How do you grip a helical surface where leucine and isoleucine side chains sit among glutamates, asparagines and basic residues? A binder has to cover the greasy parts without leaving their polar neighbors cut off from water and short of partners. That is the problem posed by this site on a bacterial FadR family transcriptional regulator.

The target sequence: MSIKSIQKNNIVNSVFEQMNEHIRSGYWEVGSKIPSEIQLCEMFQVSRVSVRSAIQKLRDMGIVTTHQGRGTFVAEVPNEFTFFDSGPIMRLSEKQFLDMMDFRLTVELKCLELAAQHASDEDFQSLENILNTMINNKNNYKKYTEADFEFHLAIAKASKNDVFYSVTKGIKELYYFYLEELNRVFGVTLESIEVHINIFRALQNRNSDAAQEIIKESMKENVVKMKQHLSSNK

The starting design, a 78-residue minibinder: MSYQPPLSPEIEKALDELRKKMKEIAGVKMSDDALSFFLGVWANNLQKEHGMSDEELLKLIEDYKKGDAEKIKSIFRQ

Backbone model:
């Protein structure tokens, strides 16, 4: 009747997906210890082999790290990024990081150009409200990162290009993971806050060249910081 | 052009003086315009979310202006 190996794989995949959702939702915070294998067996009502297999998948993807004798922890600092399309929390290689940056520079630069031309007063009100949220949450990197993504999404909306808006919204998890890692590793900085204020001012002045230059320079600085960070953790 | 409620002229003047102290004493590298925007958001939040009167806010700003570099920089941790 049933095929055992197919049913076993479905159980392992179900445990993996639930654990990954707990990590993605923040129920198990970055850097925190996840429940032991025994506790996970009880929580999921599955065999120890199934739990170990699911944990191994998370470990292979760099989502968790096991410290012998101390437990398994949600990964804090990846040695390399993984690509997002295989899961909600992924590690990116240096190449994937640079590929993501190329995507952002292509789409965001055009969105800034179009937003400088087409943004409405309502669009500027939305951007200012998001800036206020960013500034008021500078001491909470998760909330700051949520607002940081919303700022970029609001620029895409202000561009009045529905495709750019839909693409930006559709890759929210890629954007959020990228931004969250930068803000977690380096902290929310006065430089980050200033960059967003200056982009807003450039758009208010209808100065697409200034807005584009601000984001180009910010991304160059982020690349340098991230490469130094990855080198230090070898 | 801010879309936030305007602050009183007295508060705006006090914030401008605080901004100068932040750059002079605390070595804050943020540009004048960006820092003015930041301080405007900070001041509006204190009035809107914490109910601070103009008099109370002016007194608070004066307390920061009299502080050392660490006191002044603590605004960024609020």
């Amino acid at each position: 009747m049933s095929i055992k190996s197919i049913q076993k794989n479905n159980i392992v995949n179900s445990v993996f997906e639930q654990m990954n959702e707990h990590i993605r939702s923040g129920y198990w915070e970055v850097g925190s210890k996840i429940p032991s294998e025994i506790q996970l067996c009880e929580m999921f009502q599955v065999s120890r082999v199934s739990v170990r297999s699911a944990i191994q998948k998370l470990r292979d993807m760099g989502i968790v790290t096991t410290h012998q004798g101390r437990g398994t922890f949600v990964a804090e600092v990846p040695n390399e990024f993984t690509f997002f399309d295989s899961g909600p929390i992924m590690r990116l290689s240096e190449k994937q990081f640079l590929d993501m940056m190329d995507f952002r520079l292509t789409v965001e630069l055009k969105c800034l150009e179009l937003a400088a031309q087409h943004a409405s007063d309502e669009d500027f009100q939305s951007l200012e409200n998001i800036l206020n949220t960013m500034i008021n949450n500078k001491n909470n990197y998760k909330k700051y990162t949520e607002a940081d993504f919303e700022f970029h999404l609001a620029i895409a909306k202000a561009s009045k290009n529905d495709v750019f808006y839909s693409v930006t919204k559709g890759i929210k998890e890629l954007y959020y993971f990228y931004l969250e890692e930068l803000n977690r590793v380096f902290g929310v900085t006065l430089e980050s806050i200033e960059v967003h204020i200056n982009i807003f001012r450039a758009l208010q002045n209808r100065n697409s060249d200034a807005a584009q230059e601000i984001i180009k320079e910010s991304m160059k600085e982020n690349v340098v910081k991230m490469k130094q960070h990855l080198s230090s953790n070898k | 052009m801010s879309y936030q409620p305007p602050l009183s002229p007295e508060i705006e003047k006090a914030l401008d003086e605080l901004r100068k102290k932040m750059k002079e004493i605390a070595g804050v590298k943020m540009s004048d315009d960006a820092l003015s925007f930041f301080l405007g958001v900070w001041a509006n939040n204190l009035q809107k979310e914490h109910g601070m009167s103009d008099e109370e806010l002016l007194k608070l700003i004066e307390d920061y202006k009299k502080g050392d570099a660490e006191k002044i920089k603590s605004i960024f941790r609020q």

Nothing here was measured: every structure and every effect on binding is a computed prediction.

At the start, the binder's second helix lays A34, F37, F38 and V41 across a target patch that includes I135, I193 and I197, while both binder termini touch the edges. Every residue numbered above 100 belongs to the target. Each mutant is built on and compared with the baseline, the best design so far.

Taken on its own, Q4E appears to disfavor binding in the model, and is dropped. Q4, in the N-terminal loop, only grazes the target's N132, whereas glutamate hydrogen bonds to it. Bringing a negative charge near the target's E128 may cost more than that bond repays.

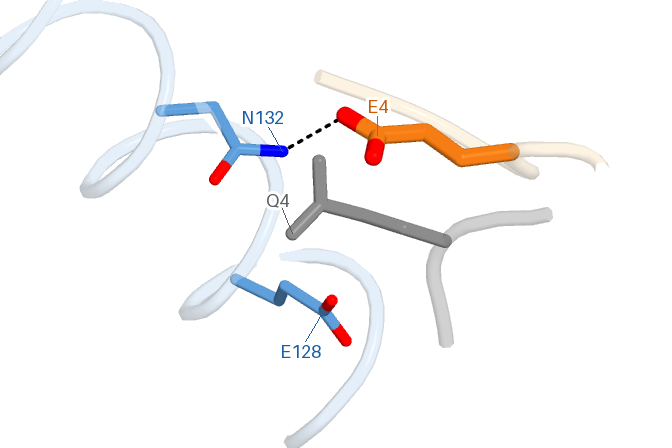
Q4E near target E128 and N132, with the old side chain gray, the new one orange and target residues blue. Here and below, any dashes link polar atoms that lie close in one sampled model; only those that persist from model to model count as bonds in the text.

Mutant F37I shows a large loss in predicted affinity. From helix 2, F37 rests against the target's L131, I135, I197, F200 and R201; with isoleucine, the binder can no longer be placed reliably. A shorter, branched side chain probably cannot span the patch as the ring does. F37 stays.

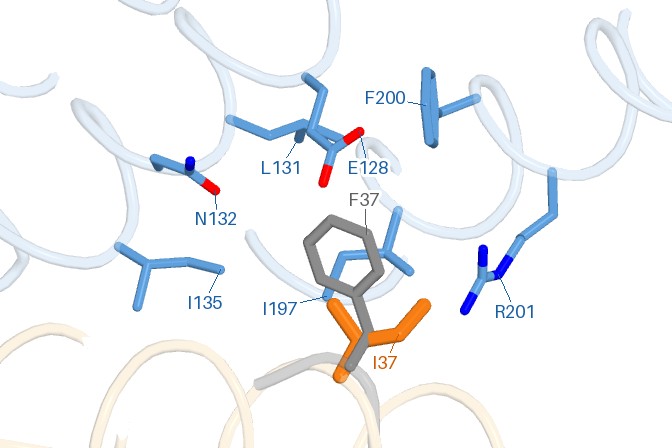
F37I laid onto the earlier pose, among target L131, I135, I197, F200 and R201.

Next, M1S with A34K: predicted binding deteriorates sharply versus the baseline, and neither is kept. M1 has no stable contact, while A34 nestles against the target's E194 and I197. The mutant has no convincing bound arrangement. Crowding by lysine is the likelier cause, though the mutations are not tested separately.

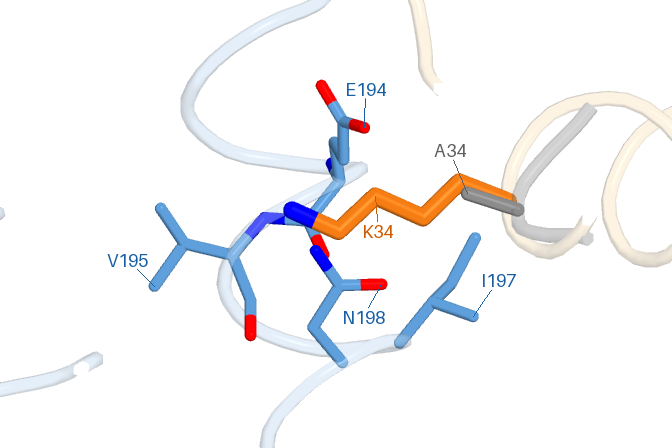
A34K laid onto the earlier pose, beside target E194, I197 and N198.

With F38Y, the binder's predicted affinity climbs. Tyrosine keeps the ring's contacts with the target's I135, I193 and K138, and adds a hydrogen bond to K138. A polar-tipped ring seems well suited to this border between greasy and charged surface. Binder Q4 also gains a hydrogen bond to N132. This mutant becomes the baseline.

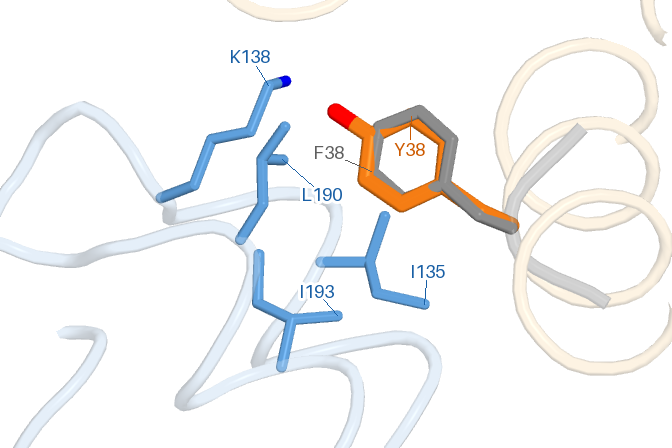
F38Y with target I135, K138, L190 and I193.

Taken together, Q4L and V41S are predicted to favor binding, and both carry forward. L4 leans on the target's N132 in place of glutamine's hydrogen bond. V41 merely touched N132 and I135; serine still touches I135 and hydrogen bonds to N132 and N136. A small hydroxyl plausibly suits those amides, but either mutation could be responsible. M1 also gains a backbone hydrogen bond to the target's Q204.

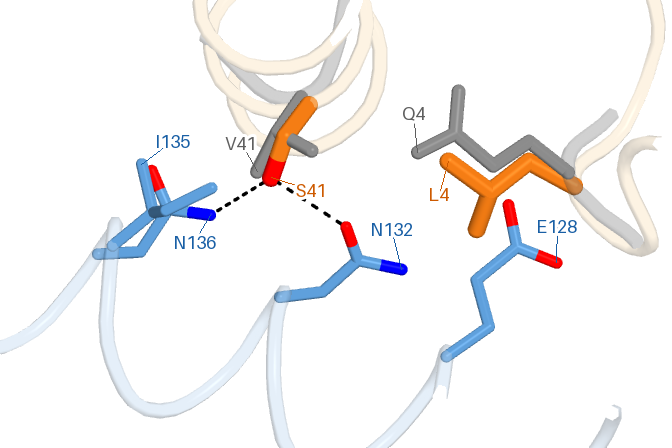
V41S and Q4L with target E128, N132, I135 and N136.

The triple mutant A34S, F37E and Y38V shows a large loss in computed affinity and is discarded. S34 adds hydrogen bonds to the target's E194 and R201. E37 forms a salt bridge with R201, but binder D33 loses its own, and E37 sits near the like-charged E128. Of the two rings' hydrophobic partners, E37 keeps only I197 and V38 only I135. New polar links apparently cannot replace that coverage.

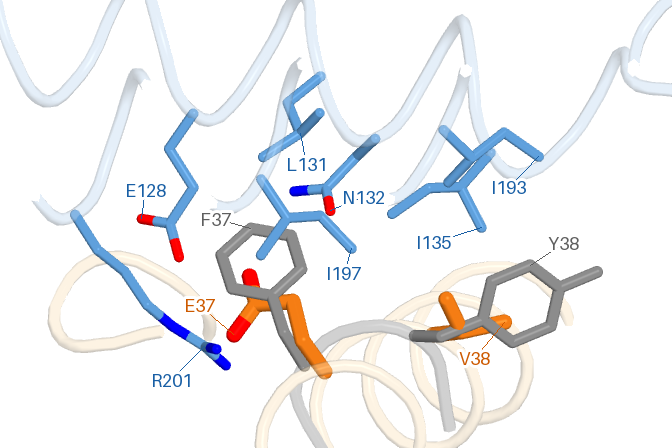
F37E and Y38V with target E128, I135, I193, I197 and R201.

Now K13E: predicted binding holds steady, and the baseline is unchanged. Neither lysine nor glutamate at this helix 1 position engages the target, which probably explains why reversing the charge matters so little.

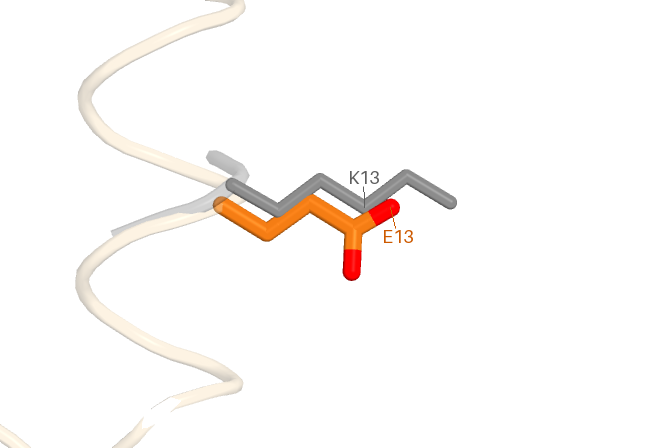
K13E, with no target residue close enough to draw.

Where L60K is made, modelled affinity is preserved. This helix 3 position makes no lasting target contact before or after, and the mutation is not adopted.

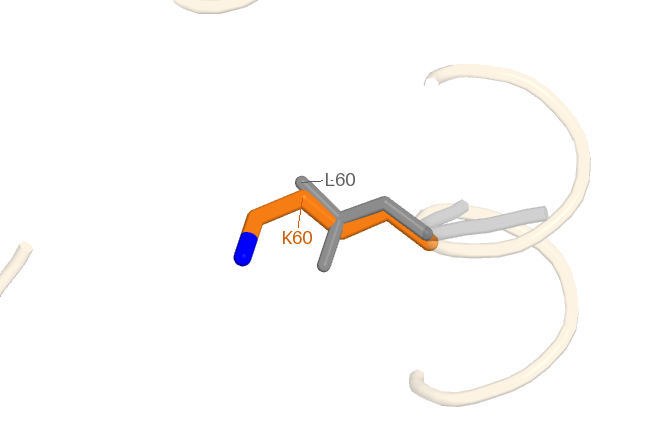
L60K, with no target residue in drawing range.

As a pair, Y3F and F76Q appear to disfavor binding in the model, so both are dropped. In the N-terminal loop, F3 still lies against the target's F124 and Q125, but loses tyrosine's hydrogen bond to D121 and its packing against E128. In helix 4, Q76 touches the target's L190 as F76 did, and Y38 now reaches it too. The missing hydroxyl or a more polar partner for L190 could explain the decline.

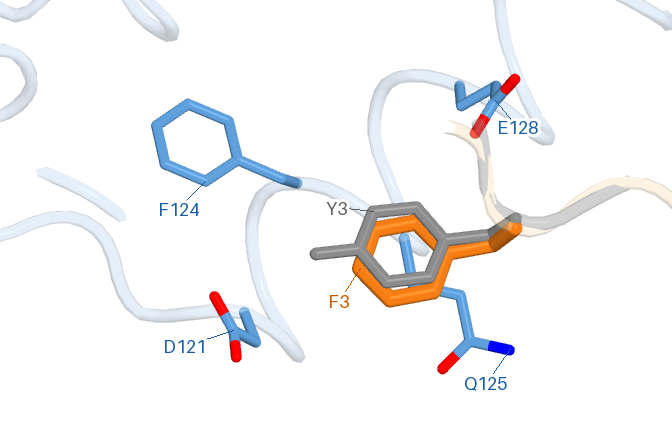
Y3F with target D121, F124, Q125 and E128.

The mutant combining G40S, N44R and L58V shows a gain in predicted affinity and becomes the baseline. Positions 40 (helix 2) and 58 (helix 3) stay out of contact, while R44 in helix 2 just brushes the target's N132. The N-terminal loop shifts: Y3 gains packing against D121 and Q204 and loses it against E128, where L4 arrives from N132. These contacts do not clearly explain the gain or single out a mutation.

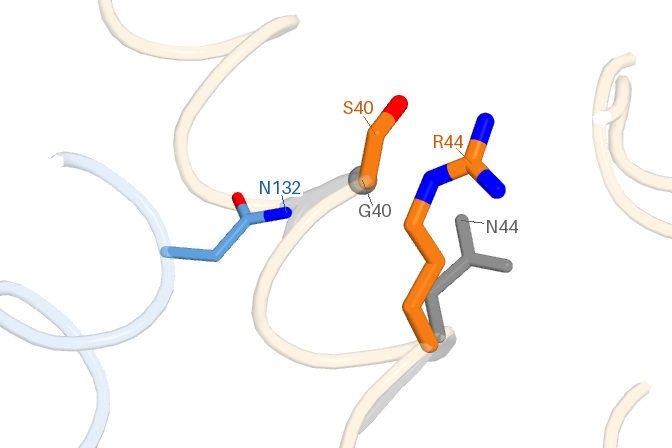
N44R and G40S with target N132.

Then A34G: computed binding stays about level with the baseline, which keeps its alanine. Glycine only skims the target's E194 and I197, and binder Q78 gains a backbone hydrogen bond to N139. The packing of alanine's methyl group seems dispensable.

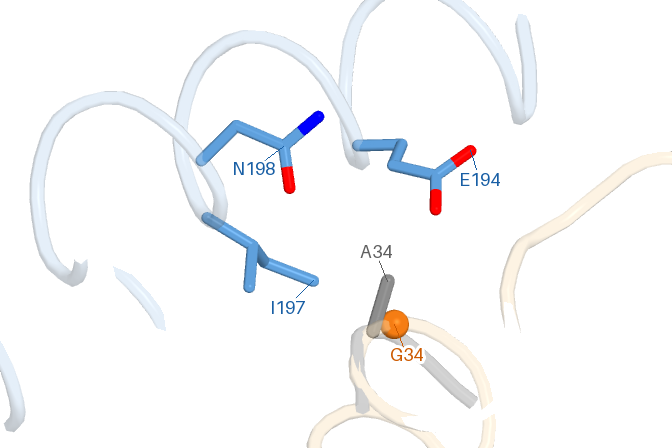
A34G with target E194, I197 and N198.

With Y3S and S41W, predicted affinity falls steeply, and both are rejected. Y3 lay against the target's D121, F124, Q125, F200 and Q204; serine holds none of them, and its neighbors M1, S2 and L4 lose contacts too. W41 covers N132, I135 and N136 but gives up serine's hydrogen bond to N132. New links from S31 to N198 and R44 to E128 do not compensate. A loosened N-terminus is a plausible cause, though tryptophan's bulk may contribute.

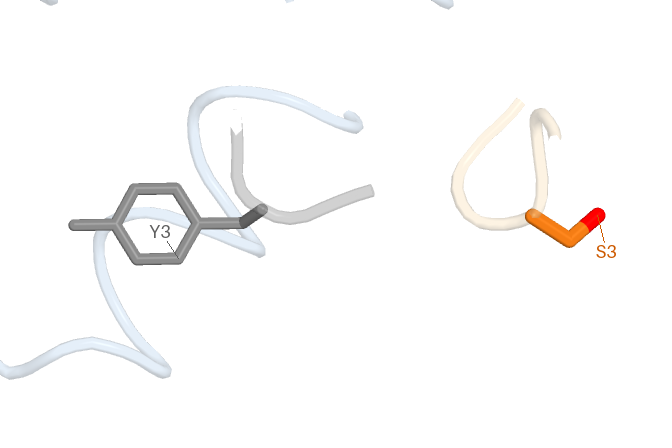
Y3S, with the old binder laid onto the new pose and no target residue close enough to draw.

Together, M1Q, L4K and D33Y are predicted to disfavor binding, and the baseline stands. Q1 loses the backbone bond to the target's Q204, K4 leaves E128, and S2 and Y3 shed contacts. In helix 2, Y33 rests on I197 and R201 but cannot reproduce aspartate's salt bridge to R201. Either the looser loop or the lost charge pair could matter.

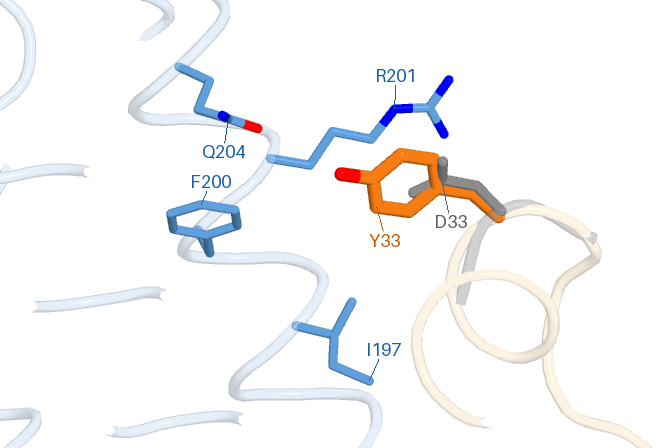
D33Y with target I197, F200, R201 and Q204.

The mutant carrying L4E, D33N and Y38R shows a large loss in modelled affinity and is set aside. It has no dependable docked structure, so explanations are tentative. Glutamate replaces a leucine that touched the acidic E128, asparagine removes the charge paired with R201, and arginine replaces a ring beside the positive K138. Each could worsen the charge match with the target.

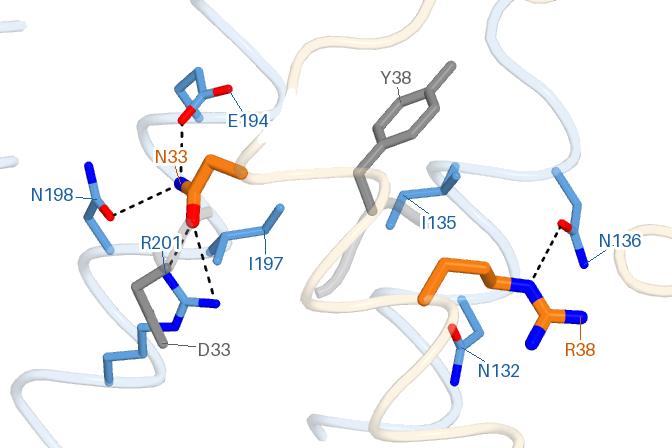
Y38R and D33N with target residues including I135, E194, I197 and R201.

For Y3R, predicted binding deteriorates versus the baseline, so tyrosine stays. Arginine touches and hydrogen bonds to the target's Q125 but abandons the ring's other partners, and M1, S2 and L4 again lose contacts. Links gained from R44 to E128 and Q78 to N139 do not make up for it. This single mutation suggests that the ring holds the whole loop in place.

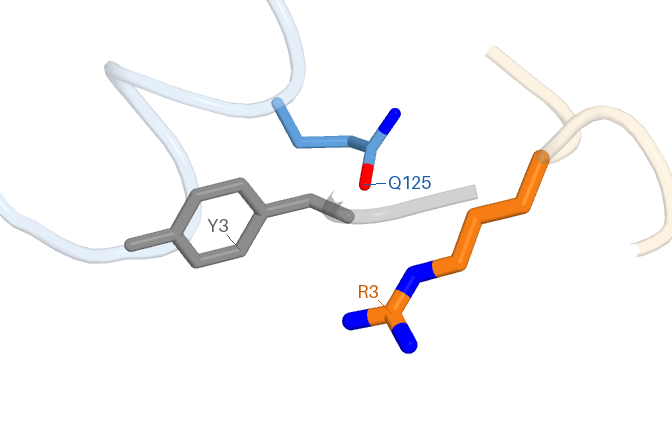
Y3R beside target Q125, with the old binder laid onto the new pose.

The best design overall carries Q4L, F38Y, G40S, V41S, N44R and L58V. It is predicted to bind far better than the start, and its interface is modelled with confidence.

Its sequence: MSYLPPLSPEIEKALDELRKKMKEIAGVKMSDDALSFYLSSWARNLQKEHGMSDEELVKLIEDYKKGDAEKIKSIFRQ

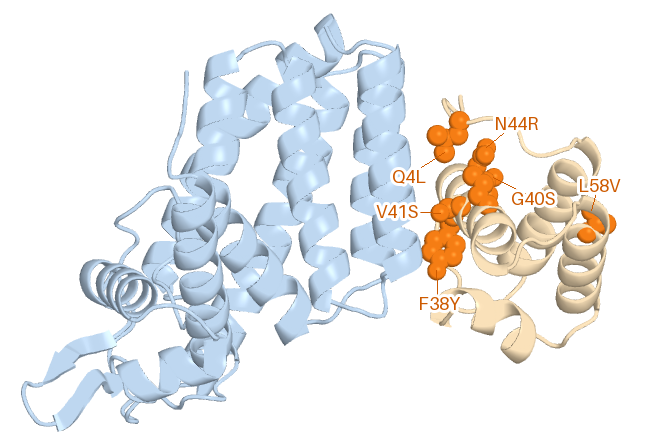
The final complex, with the target pale blue, the binder pale orange and side chains that differ from the start as orange spheres.

What does this target want? The predictions favor aromatic rings on helix 2: phenylalanine at binder position 37, spanning the target's L131, I135, I197 and F200, and tyrosine at 38, covering I135 and I193 while hydrogen bonding to K138. They also favor tyrosine at 3, holding the N-terminal loop against F124 and Q125, and a small residue at 34. Leucine at 4, aspartate at 33 facing R201, serine at 41 facing N132 and phenylalanine at 76 on L190 look useful too, though that evidence comes from combined mutations.

The predictions argue against swapping the rings for small or charged side chains and, more tentatively, against bulk at 34 or 41 and negative charge near the target's E128. Added hydrogen bonds appear to help only when the hydrophobic patch stays covered.